Q: The target is a bacterial chorismate mutase: MKAVRGATVSTGNTENEILDATKELLEKILEVNNIESTKIVSVIFTSTSDVTACFPGKAVREMGFTDISVIDTLAPYIKDDIPLCIRLLLYVNTDTKLNHLYLREAKKLRPDR

The starting binder is: GMQLELGQKDDTLYMDLRIPPGEEFDAEEFRELFFEAAEENDDIDMSEEELEFFLQAALDLIEMLQEEGGEGERMKFPFHAH

This is the structural model for those sequences.
Amino acid sequence: MKAVRGATVSTGNTENEILDATKELLEKILEVNNIESTKIVSVIFTSTSDVTACFPGKAVREMGFTDISVIDTLAPYIKDDIPLCIRLLLYVNTDTKLNHLYLREAKKLRPDR
Amino acid sequence: GMQLELGQKDDTLYMDLRIPPGEEFDAEEFRELFFEAAEENDDIDMSEEELEFFLQAALDLIEMLQEEGGEGERMKFPFHAH
């Protein structure tokens, strides 16, 4: 089992905007890594405290993933953090190398430094 | 040294981690504190398997946040299970 990271930003603090951003992130991570939905074990979301209109984890159920564990948490306060940021850890039952995915303004978080 | 408190209310696990100024996160110390805190709090209603999953999730989350520029002497996580 391996973990892959993802991050994006919502365009605003509304349920539709949060869910759209979260669905885009999850869909792209699955596509880029060629992950079959049956290989997903669990997902953990951590979001900045300005994301209050809904839990990003709701997007997982709306995409039809009913059998995986979903956890939503808050990111600790970080000075000058990206506003409306949604991060995830996706746990996948695979032996292959997984590529982390950073979308929108969250590309600034790239861990290559 | 590092201090860790765990609590549970309904389906939410609360984690409160403090790292003294000038000290670095130590994963092995965190693991020891995690199981100690879980054993000492009778309100924690989780199997050993569930506790191991949350421990690994917390370790991965802390690592990710530190590498992505997150620095904090105190990290509070409400883990909402859905």

A: All structures and binding outcomes here are computed predictions, and none has been measured.

Q: The first step is M64Y/P78W/A81I. The binder's Met64 rests on target Arg5, Arg87 and Leu89, its Pro78 meets Leu74 and makes a backbone hydrogen bond to Thr73, and its Ala81 grazes Val70 and Ile71. How does the variant stack up against the start?

A: Behind it in predicted binding. No reliable pose emerges, so crowding by the larger side chains is only a guess. The start remains the working design.

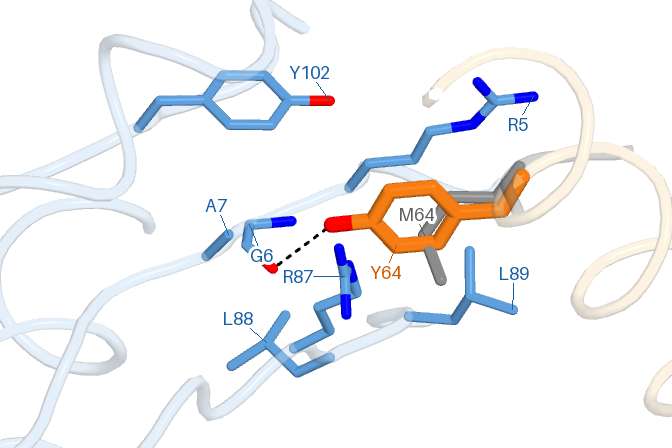
M64Y near target Arg5, Arg87 and Leu89, with the old side chain gray, the new one orange and target residues blue. Only one of the repeated predictions is pictured each time, with dashes for its possible hydrogen bonds; the text goes by what most predictions agree on, which may be fewer bonds.

Q: Binder Leu61 sits against target Thr46 and Leu89, and binder Phe77 against Pro76. Is L61F/F77Y bad news for binding?

A: Yes, binding is predicted to weaken. The placement is uncertain; a ring may fit poorly at 61, but the added hydroxyl at 77 could also matter.

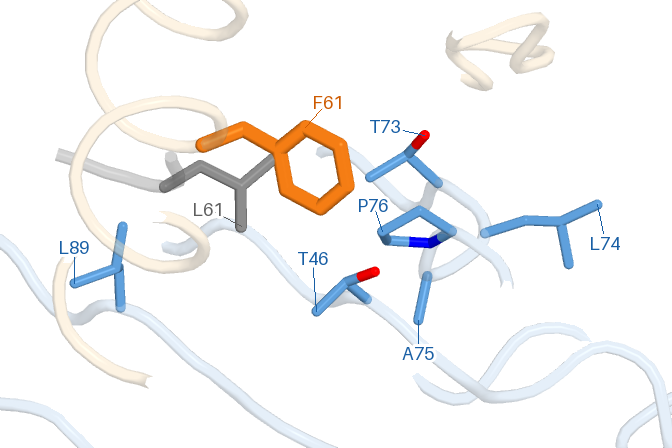
L61F beside target Thr46 and Leu89.

Q: M64A/E67F/P78D changes binder Met64 and Pro78 again, plus Glu67, which forms a salt bridge with target Arg5. Would it bind better or worse than the working design?

A: Far worse, by prediction, with no dependable pose. Trimming the methionine and removing the acid at 67 plausibly cost both packing and charge pairing, though no mutation is isolated.

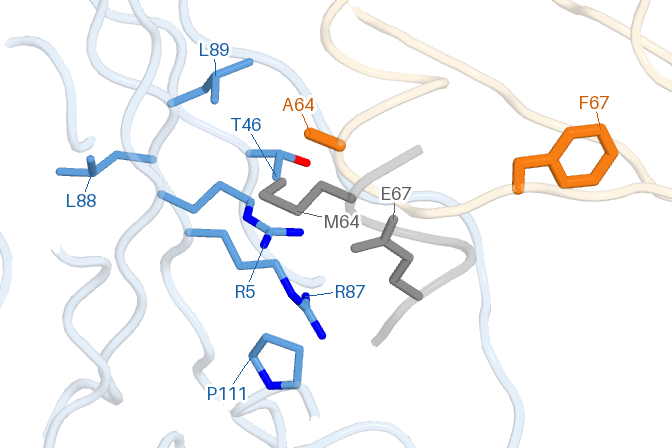
M64A and E67F near target Arg5, Arg87 and Leu89.

Q: Binder Glu68 pairs with target Arg87, hydrogen-bonds to Tyr102 and touches Leu109. How does E68K/F77Y, which also alters the ring on target Pro76, stack up?

A: Far behind in modelled binding. The new contacts are unclear, but lysine would bring positive charge toward an arginine, probably turning attraction into repulsion.

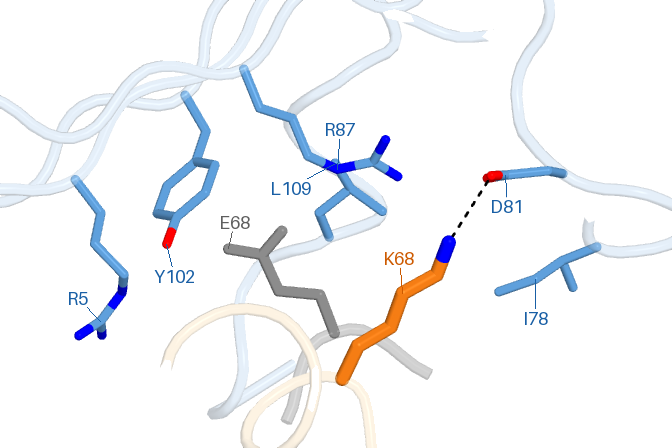
E68K among target Arg87, Tyr102 and Leu109.

Q: Binder Gly69 brushes target Ile78. The binder's His80 and His82 lie against Phe55 and pair backbones with Asp72 and Val70, respectively. Is G69I/H80N/H82Y bad news?

A: Yes, weaker binding is expected. With no trustworthy pose, disturbed histidine packing and a less flexible loop both remain possible causes.

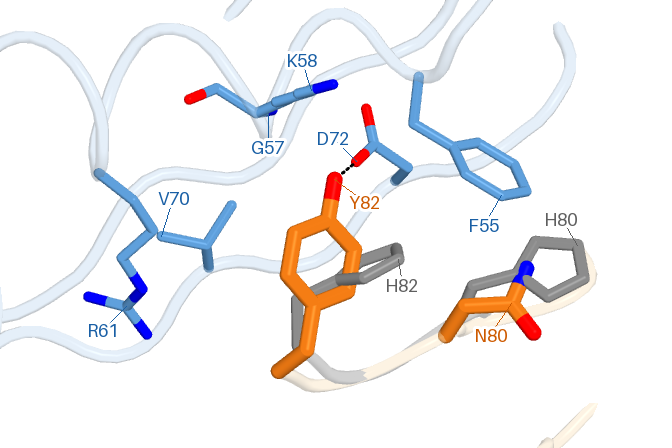
H82Y and H80N near target Phe55, Val70 and Asp72.

Q: G69H/P78R replaces the same binder glycine and the strand proline beside target Thr73 and Leu74. Better or worse?

A: Worse, the prediction says, and it offers no firm contacts to explain why. Glycine and proline both influence backbone shape, so either replacement might disturb it.

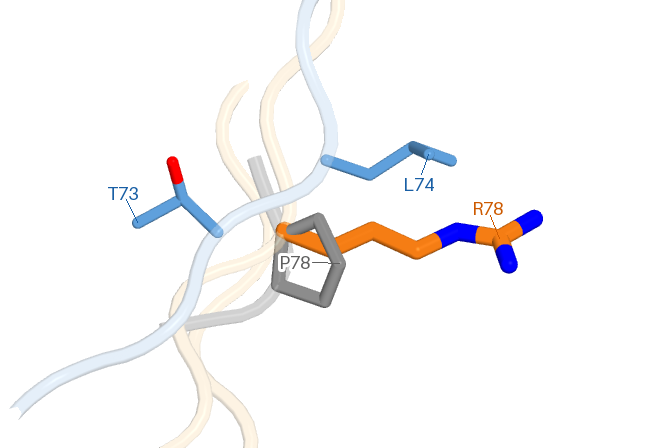
P78R beside target Thr73 and Leu74.

Q: L61S/L65E/E68H changes binder Leu61 on target Thr46 and Leu89, Leu65 on target Pro76 and Arg87, and Glu68, also on that arginine. How does it compare?

A: Far behind in computed binding, without a settled placement. Polar replacements for the leucines probably strip the helix of hydrophobic packing, while histidine gives up the acid's charge.

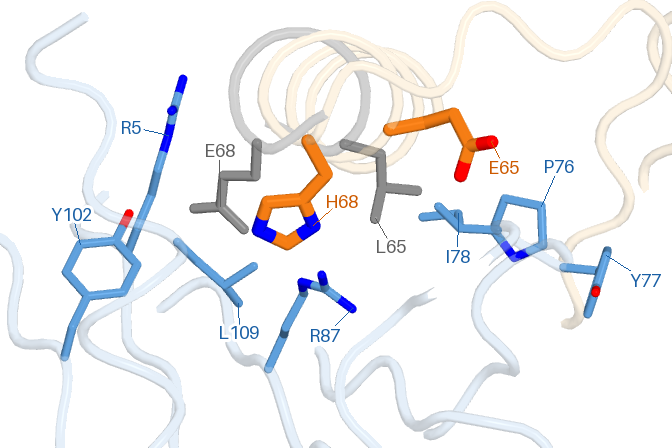
E68H and L65E, overlaid on the earlier pose, near target Pro76, Arg87 and Tyr102.

Q: Binder Phe53 contacts target Ser42 and Ile71, and binder Phe79 contacts Ile71 and Thr73. Is F53D/F79M bad news?

A: Yes, the predicted loss is large. The pose is unresolved, but both rings leave target Ile71, and aspartate is likely a poor partner for that hydrophobic side chain.

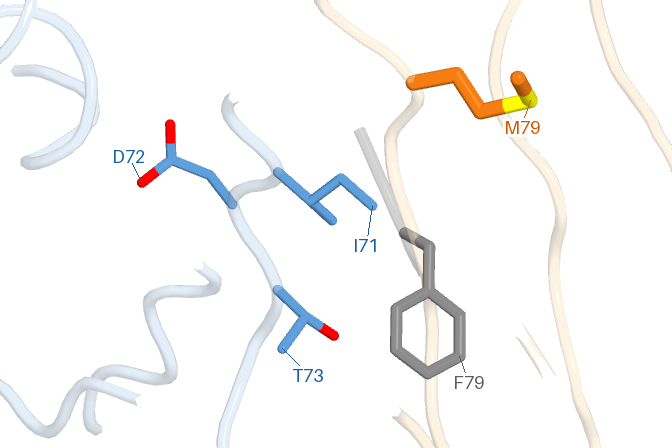
F79M, overlaid on the earlier pose, beside target Ile71 and Thr73.

Q: L61F/E63Y changes the binder leucine on target Thr46 and Leu89, along with binder Glu63, which only skims Arg5. Would it bind better or worse?

A: Far worse in the prediction, with no reliable geometry. Both variants carrying L61F lose ground, hinting at limited room there, though neither tests it alone.

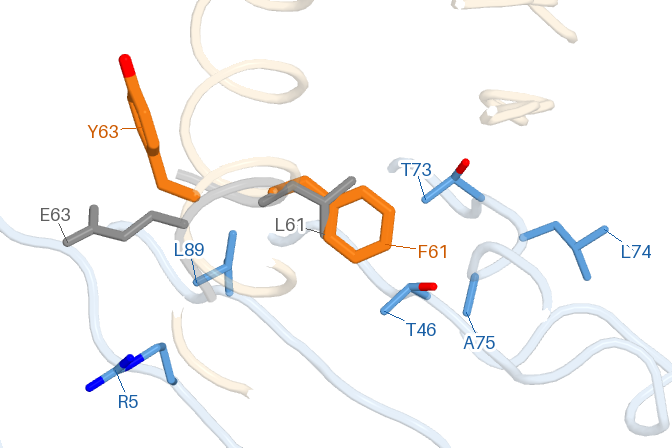
L61F and E63Y near target Arg5, Thr46 and Leu89.

Q: Binder Leu65 rests on target Pro76 and Arg87, while Gly70, in the binder's loop, hardly reaches Ile78. How does L65F/G70R stack up?

A: Far ahead in predicted binding, and it becomes the working design. Phe65 keeps the leucine's partners and adds target Thr46 and Ala75. Arg70 lies against target Ile78 and Leu109 and forms a salt bridge with Asp81. Fuller packing and the new charge pair may together outweigh the costs: Arg70 sits near the positive target Arg87, binder Glu68 loses Tyr102, and binder Phe77 leaves Pro76.

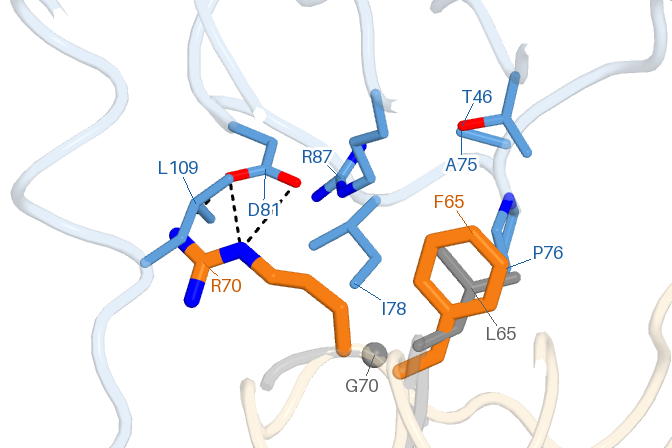
L65F and G70R with target Thr46, Pro76, Ile78, Asp81 and Arg87.

Q: F65Y/E68K alters that new ring and binder Glu68, which still contacts target Arg87 and Leu109. Is it bad news?

A: Yes, modelled binding falls sharply. Tyr65 retains only target Pro76, and Lys68 touches target Ile78 with its charge near Arg87. Binder Asp60 also loses its hydrogen bond to Tyr91. Repulsion fits both E68K results, although the hydroxyl may also be hard to bury.

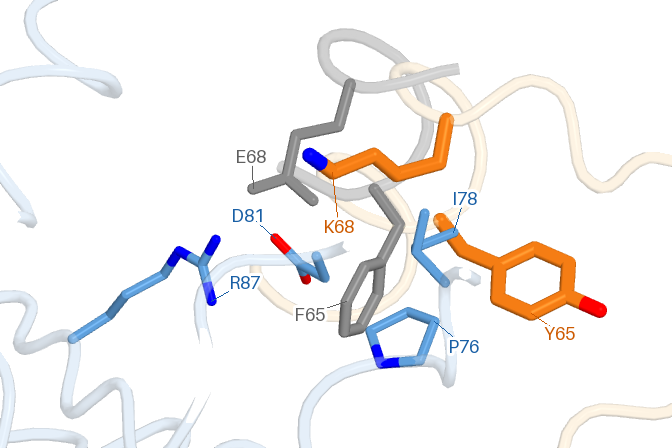
E68K and F65Y near target Pro76, Ile78 and Arg87, with the old binder overlaid on the new pose.

Q: Binder Phe54 touches target Ile71, and binder Glu67 pairs with Arg5. Would F54I/E67R bind better or worse?

A: Worse, as computed. Ile54 still reaches target Ile71, but Arg67 has no stable partner, and binder Glu63 also loses a salt bridge to Arg5. Lost charge pairing seems the likelier cause.

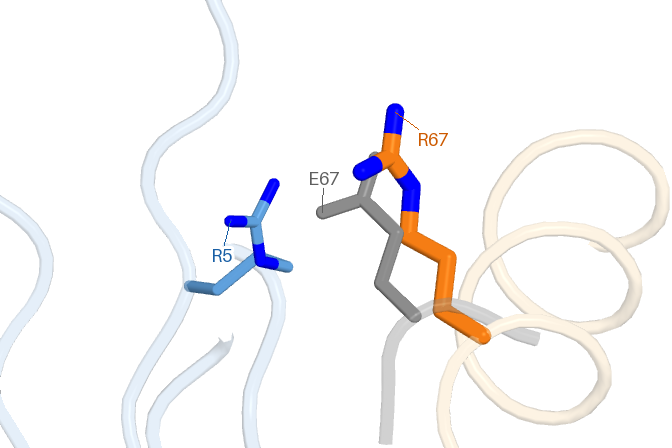
E67R near target Arg5.

Q: Binder Asp11 sits in a loop without lasting target contact, while His80 lies against target Phe55 and Asp72. How does D11N/H80R compare with the working design?

A: Ahead of it in predicted binding, so both mutations carry forward. Arg80 keeps target Phe55 and the backbone bond to Asp72 but no longer packs against that aspartate, and Asn11 stays unengaged. The contacts don't explain the gain.

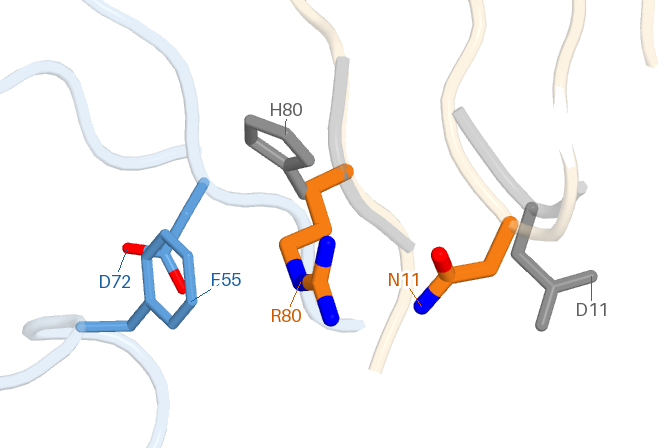
H80R and D11N, with target Phe55 and Asp72.

Q: Binder Glu67 and Glu68 pair with target Arg5 and Arg87. Is E67D/E68V bad news?

A: Yes, binding is expected to be much weaker. Asp67 makes no lasting contact, Val68 touches target Ile78 instead, and binder Arg70 loses its bridge to Asp81. Aspartate keeps the charge but may be too short, while valine cannot pair at all.

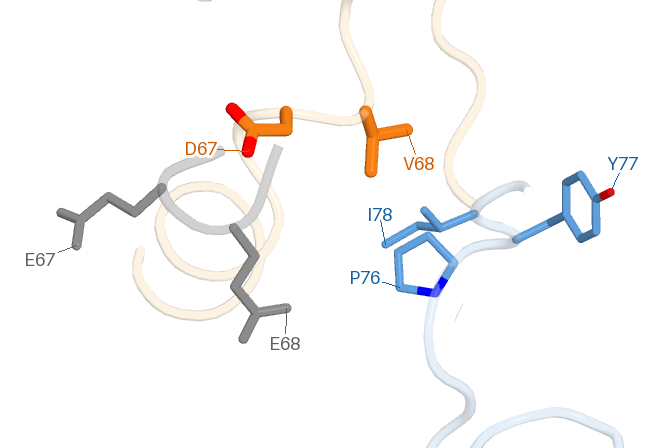
E68V and E67D near target Pro76, Tyr77 and Ile78, with the old binder overlaid on the new pose.

Q: Binder Phe54 rests on target Ile71, which binder Ala81 only grazes, and the binder's loop residue Gly72 has no regular partner. Would F54Y/G72K/A81E bind better or worse?

A: Better, by prediction, making this the working design. Tyr54 and Glu81 both contact target Ile71. Lys72 lies on target Pro76 and hydrogen-bonds to the Tyr77 backbone, although binder Arg70 loses Leu109. The added loop anchor may help, but the mutations arrive together.

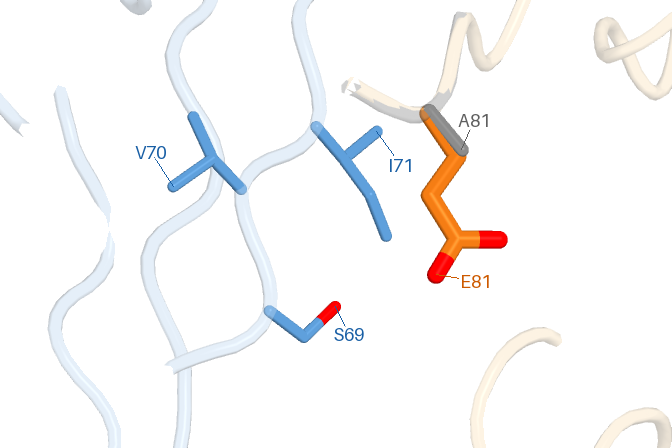
A81E beside target Ser69, Val70 and Ile71.

Q: Binder Pro21, in a loop, makes no steady contact, and binder Glu81 touches target Ile71. How does P21E/E81A stack up?

A: Roughly level in computed binding, so the working design stays. Glu21 finds no partner, and Ala81 just brushes target Val70 and Ile71. Glu81 therefore probably contributes little, unless P21E masks its loss.

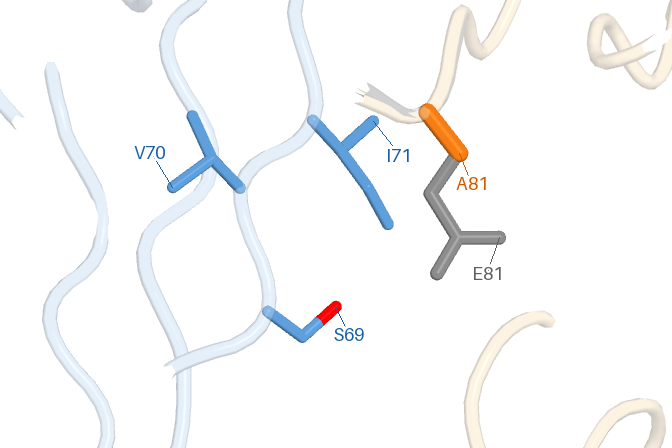
E81A beside target Ser69, Val70 and Ile71.

Q: Which design is best overall?

A: The one carrying D11N/F54Y/L65F/G70R/G72K/H80R/A81E, predicted to bind far better than the start, with a confidently modelled interface: GMQLELGQKDNTLYMDLRIPPGEEFDAEEFRELFFEAAEENDDIDMSEEELEFYLQAALDLIEMFQEEGREKERMKFPFREH

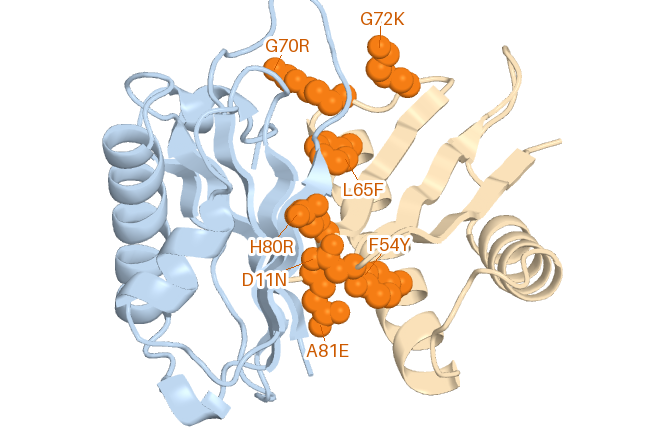
The final complex, with the target pale blue, the binder pale orange and side chains changed from the start as orange spheres.

Q: What does this target want from a binder?

A: The predictions favor a helix with a hydrophobic face: aromatic rings at 53 and 54 against target Ile71, leucine at 61 on Thr46 and Leu89, methionine at 64 along Arg5 and Arg87, and phenylalanine at 65 by Ala75 and Pro76. Acids border that face, with binder Asp60 bonding to target Tyr91 and glutamates at 67 and 68 reaching the two arginines.

They also favor long, positive side chains at binder loop positions 70 and 72, toward target Asp81 and the Tyr77 backbone. The binder's stretch from Pro78 to His82 makes backbone hydrogen bonds along target Val70 to Thr73, with binder Phe79 on Ile71 and binder Arg80 and His82 on Phe55.

They disfavor variants that remove or reverse the charges at 67 and 68, put polar residues on the hydrophobic face, enlarge Leu61 or replace Pro78. Because every step combines mutations, these single-position preferences remain inferences.